# Side-chain recognition between a minibinder and an ArsR family regulator

The target was a DNA-binding transcriptional ArsR family regulator from Pseudomonadota.

Target sequence: MSFDAQRSLTGRQVDEAAGMFSALADPQRLRLLILLAGREASVTELAEAQGEKLSTVSVRLKVLHAARLVGRRREGKSILYHLADDHVLALVASAVEHACENH

Starting minibinder: STFNVIKSYLRTAIRRLKKDGSKTAKKVLKIIKKIFKAFIKADKSGSKKKKRKAEKKLYKALDKILDKFKGIEEVDDDAIFTLLLLKELDKEQQ

All structures and all changes in binding described here were computed, and none was checked by experiment.

## Round 1: Y9D

Binder Y9, in helix 1, lay against target K62 and hydrogen-bonded to the backbone of target S58. Y9D was predicted to strengthen binding greatly and became the incumbent. The aspartate formed a salt bridge with K62, suggesting that this lysine was better served by an opposite charge than by an aromatic ring.

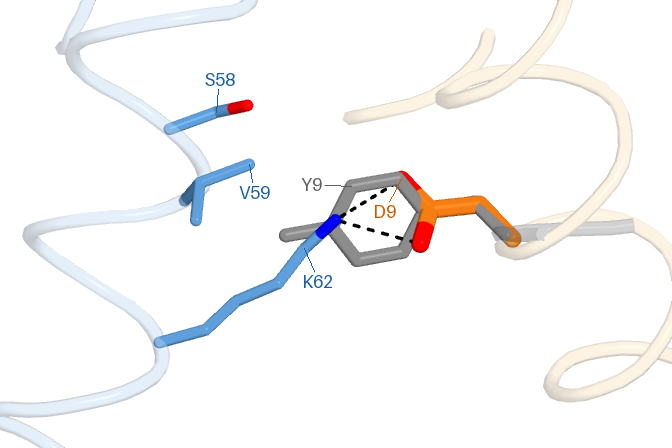
Y9D, with the old side chain gray, the new one orange and target S58, V59 and K62 blue. Throughout, dashed lines are the polar contacts of just the one model drawn; only those that persist from model to model count as bonds in the text.

## Round 2: L86M

L86M replaced a helix 4 leucine that had no lasting contact with the target. Predicted binding was essentially unchanged, and the incumbent stayed. Methionine also made no stable contact, as might be expected of a conservative exchange outside the interface.

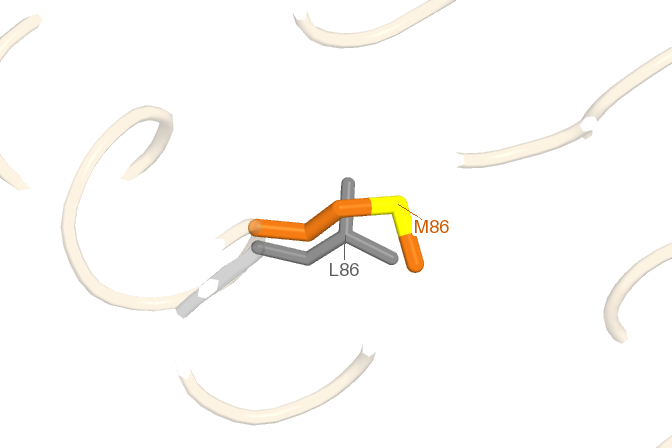
L86M, with no target residue near enough to show.

## Round 3: F81E

In helix 4, binder F81 rested on target strand residues R72, R73, R74 and I79. With F81E, predicted binding was much weaker. The variant could not be placed reliably on the target. Nearby arginines might seem to invite an acid, but charge apparently could not replace the ring's packing.

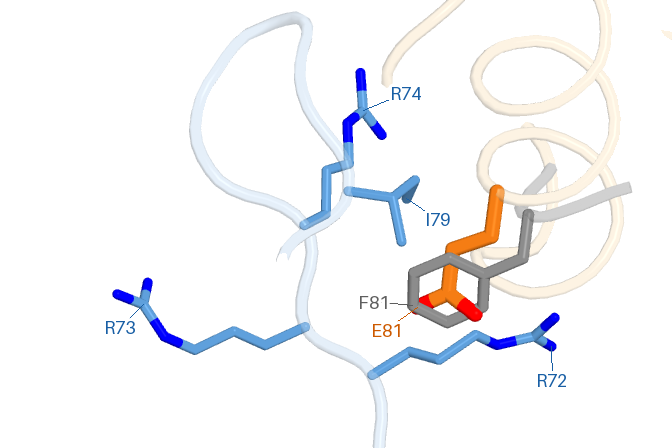
F81E with target R72, R73, R74 and I79.

## Round 4: T2M

Binder T2, in helix 1, touched target S55 and hydrogen-bonded to it. T2M was predicted to weaken binding sharply. Methionine reached target L54 and S55 but lost the hydrogen bond, and contacts shifted at binder V5, L85, E88 and L89. The small hydroxyl-bearing threonine probably helped seat both helices.

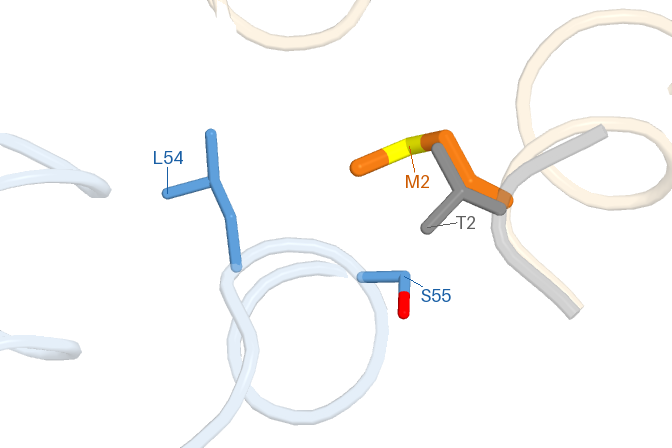
T2M beside target L54 and S55.

## Round 5: F81K

F81K put a positive charge in place of the ring covering target R72, R73, R74 and I79. Predicted binding was far weaker, and no dependable binding geometry emerged. Repulsion from the arginines may have contributed, but the failure of both charges pointed to loss of the ring as the shared cause.

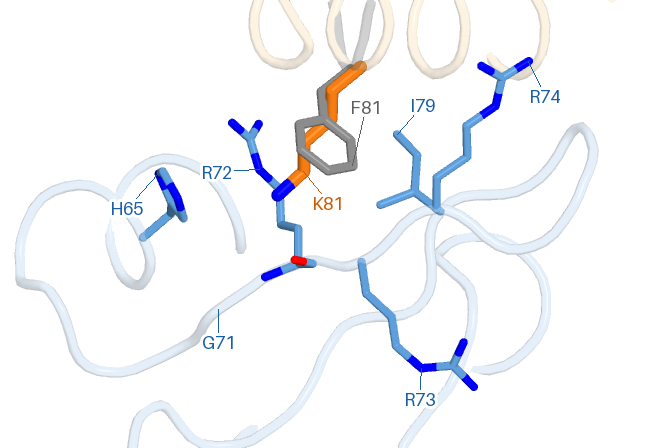
F81K laid onto the earlier design's pose, with target residues including R72, R73, R74 and I79.

## Round 6: E92L

Binder E92, in helix 4, leaned against target L54. E92L was predicted to weaken binding greatly. Leucine still touched L54, so the contacts did not explain the loss.

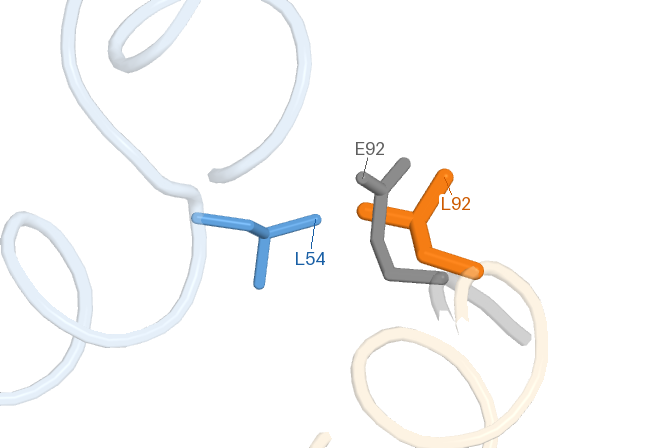
E92L next to target L54.

## Round 7: D90A

D90A removed a helix 4 carboxylate that had no consistent partner on the target. Predicted binding was stronger, and the incumbent became Y9D+D90A. Alanine likewise made no stable contact, and binder E88 lost a hydrogen bond to target T44. Neither observation accounted for the gain, which may have been indirect.

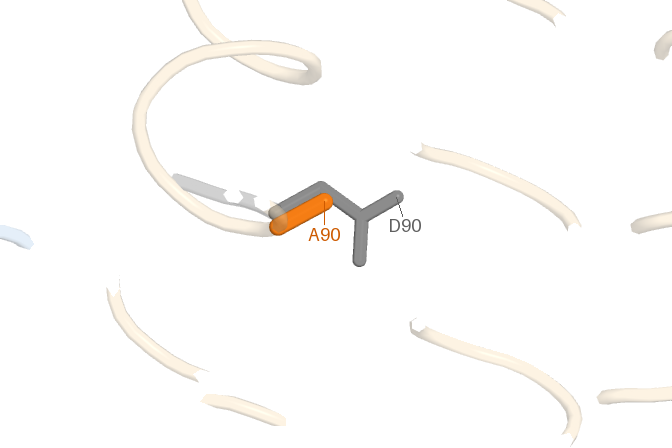
D90A, with no target residue within drawing range.

## Round 8: L89M

Binder L89, in helix 4, sat against target L54 and S55. L89M left predicted binding about the same and was not kept. Methionine retained only S55, while binder L85 gained contact with target V43, so the changes may have offset each other.

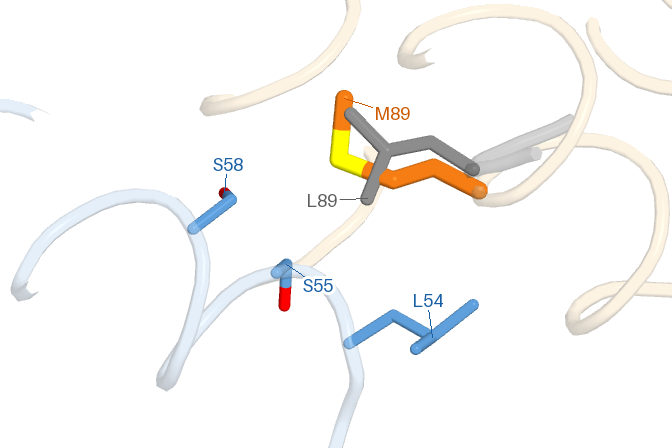
L89M with target L54, S55 and S58.

## Round 9: D9W

D9W exchanged the aspartate paired with target K62 for a large aromatic residue. Predicted binding was much weaker. Tryptophan touched target S58 and K62 and hydrogen-bonded to S58, much as tyrosine had. Both rings fell far short of aspartate, implying that the salt bridge mattered more than the surface covered.

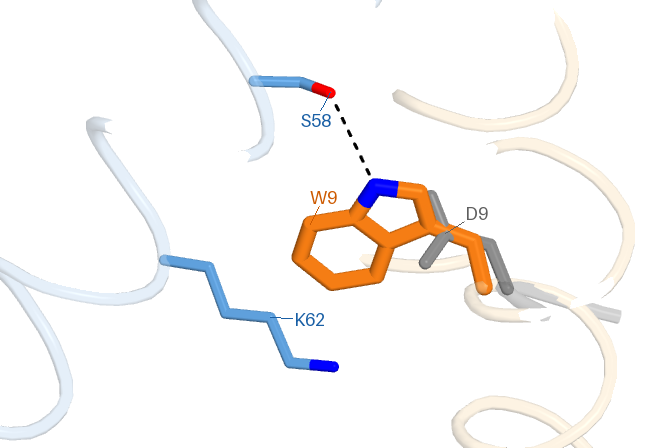
D9W beside target S58 and K62.

## Round 10: D78L

Binder D78, in helix 4, formed a salt bridge with target R72. D78L was predicted to weaken binding severely. Leucine only grazed the arginine, and such slight contact probably could not repay the lost ion pair.

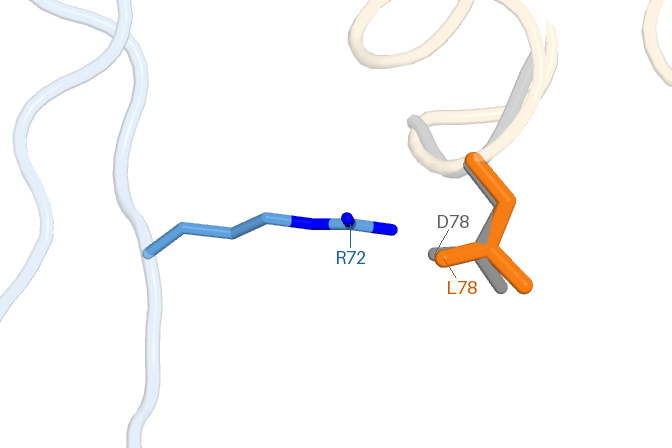
D78L near target R72.

## Round 11: K87F

Binder K87, in helix 4, had no persistent target contact in the incumbent, although it had lain near target K77 in the starting design. K87F was predicted to strengthen binding, making Y9D+K87F+D90A the incumbent.

The ring settled against K77, whose salt bridge moved from binder D67 to D63 in helix 3. Binder L66 gained contact with K77 and a backbone hydrogen bond to target R74, while binder I80 lost contact with R74. Replacing a like charge with a surface suited to the lysine's hydrocarbon stem plausibly favored this arrangement.

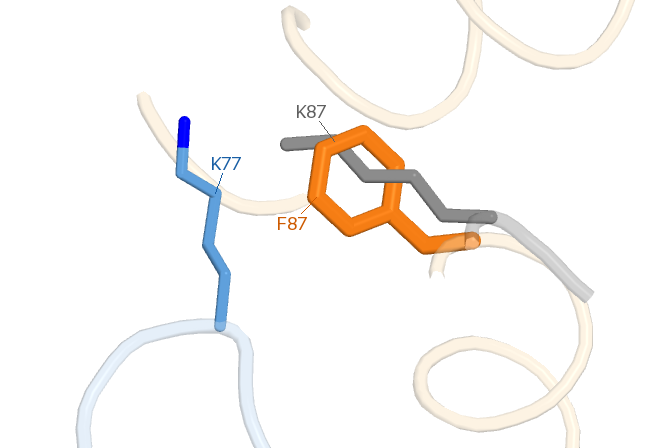
K87F alongside target K77.

## Round 12: L85Y

L85Y enlarged a helix 4 residue that touched target S58. Predicted binding was far weaker. Tyrosine kept that contact and extended to target K62. It may have crowded the lysine paired with binder D9, although the contacts showed no loss of that bridge.

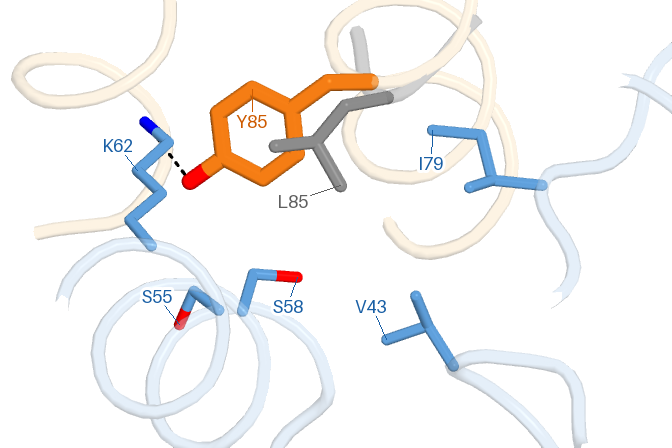
L85Y among target V43, S55, S58, K62 and I79.

## Round 13: F81V

F81V substituted a small, branched hydrophobic residue for the ring spanning target R72, R73, R74 and I79. The mutation was predicted to weaken binding greatly. Valine reached only R72 and I79, and among other shifts binder L66 lost its contacts with target R74 and K77. Hydrophobicity alone appeared insufficient without the ring's breadth.

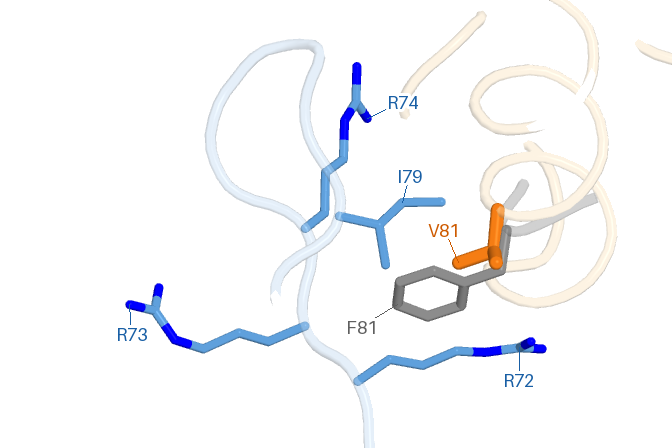
F81V facing target R72, R73, R74 and I79.

## Round 14: F81D

F81D placed a short acid where phenylalanine met the same three target arginines and I79. Predicted binding was much weaker. Aspartate touched target R72 and I79 and formed salt bridges with R72 and R74, but R73 went uncontacted and binder L66 lost its backbone hydrogen bond. Even well-matched charges seemed a poor substitute for aromatic packing here.

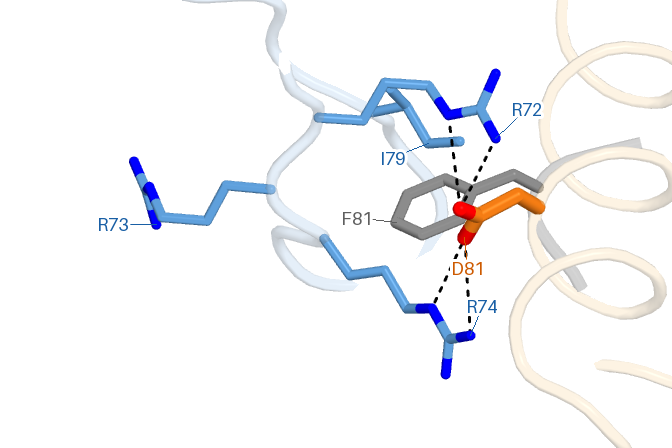
F81D near target R72, R73, R74 and I79.

## Round 15: F81A

F81A cut the side chain lying across the target's R72–R74 strand and I79 back to a methyl group. Predicted binding was weaker, though less so than with the other replacements. Alanine touched only R72, while binder D67 and L84 gained contacts with target K77 and S78, respectively. Losing the ring probably caused the decline, perhaps softened because binder L66 kept its contacts.

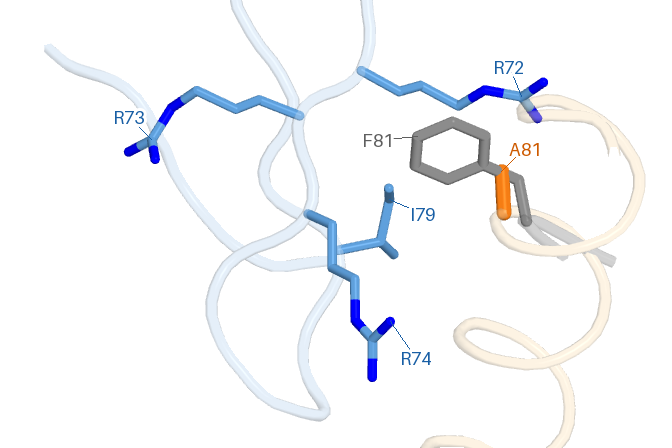
F81A opposite target R72, R73, R74 and I79.

## Round 16: D63E

D63E lengthened the helix 3 acid paired with target K77. Predicted binding hardly changed, and the aspartate was retained. Glutamate found no stable partner and binder L66 lost its backbone hydrogen bond, but binder D67 took over the salt bridge. The neighboring acid apparently compensated.

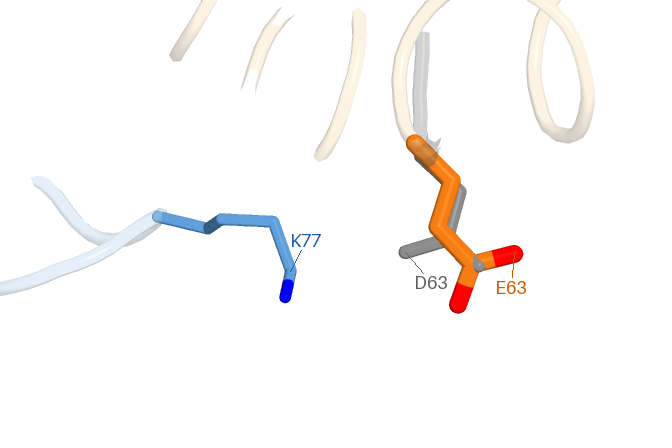
D63E with target K77.

## Round 17: F87W

F87W enlarged the helix 4 ring resting on target K77. It was predicted to weaken binding, and the incumbent stood. Tryptophan still touched K77 and binder D67 gained a salt bridge to it, but binder L66 lost its contacts with target R74 and K77. The bulkier ring may have disturbed the fit of helix 3.

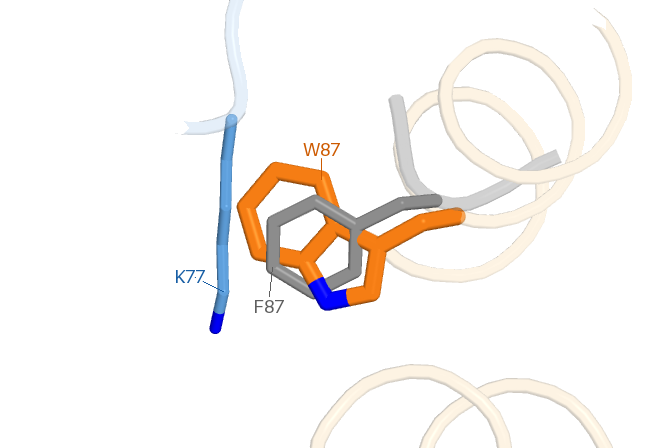
F87W beside target K77.

## What the predictions favored

The best design was Y9D+K87F+D90A, with a confidently modelled interface and much stronger predicted binding than the start.

Final sequence: STFNVIKSDLRTAIRRLKKDGSKTAKKVLKIIKKIFKAFIKADKSGSKKKKRKAEKKLYKALDKILDKFKGIEEVDDDAIFTLLLLFELAKEQQ

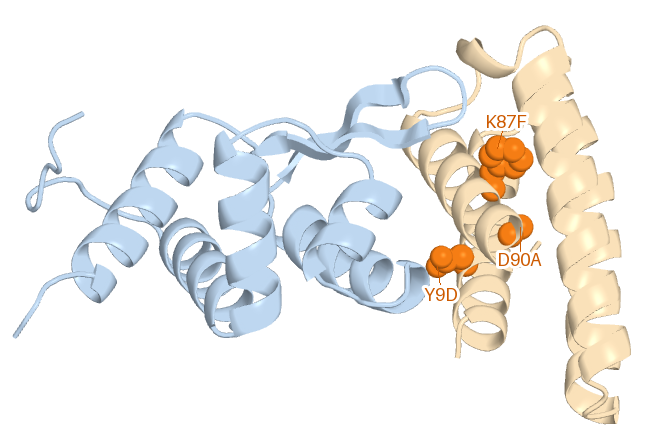
The final complex, with the target pale blue, the binder pale orange and the side chains of Y9D+K87F+D90A as orange spheres.

The predictions favored acids at binder positions 9 and 78, paired with target K62 and R72, and phenylalanine at 81, spread across target R72, R73, R74 and I79. Target K77 was best met by phenylalanine at binder position 87 together with a helix 3 acid, apparently at either 63 or 67. On the target's helical surface, the preferred contacts were binder T2 with S55, binder L85 with S58 and binder E92 with L54. Alanine was favored over aspartate at binder position 90, for reasons the contacts left open.

The changes to avoid in the binder were loss of the ring at 81, aromatic residues at 9 or 85, tryptophan at 87, methionine at 2 and leucine at 78 or 92. Neither extra bulk nor an extra salt bridge reliably strengthened predicted binding, since some basic parts of this target favored an opposite charge and others a well-fitted ring.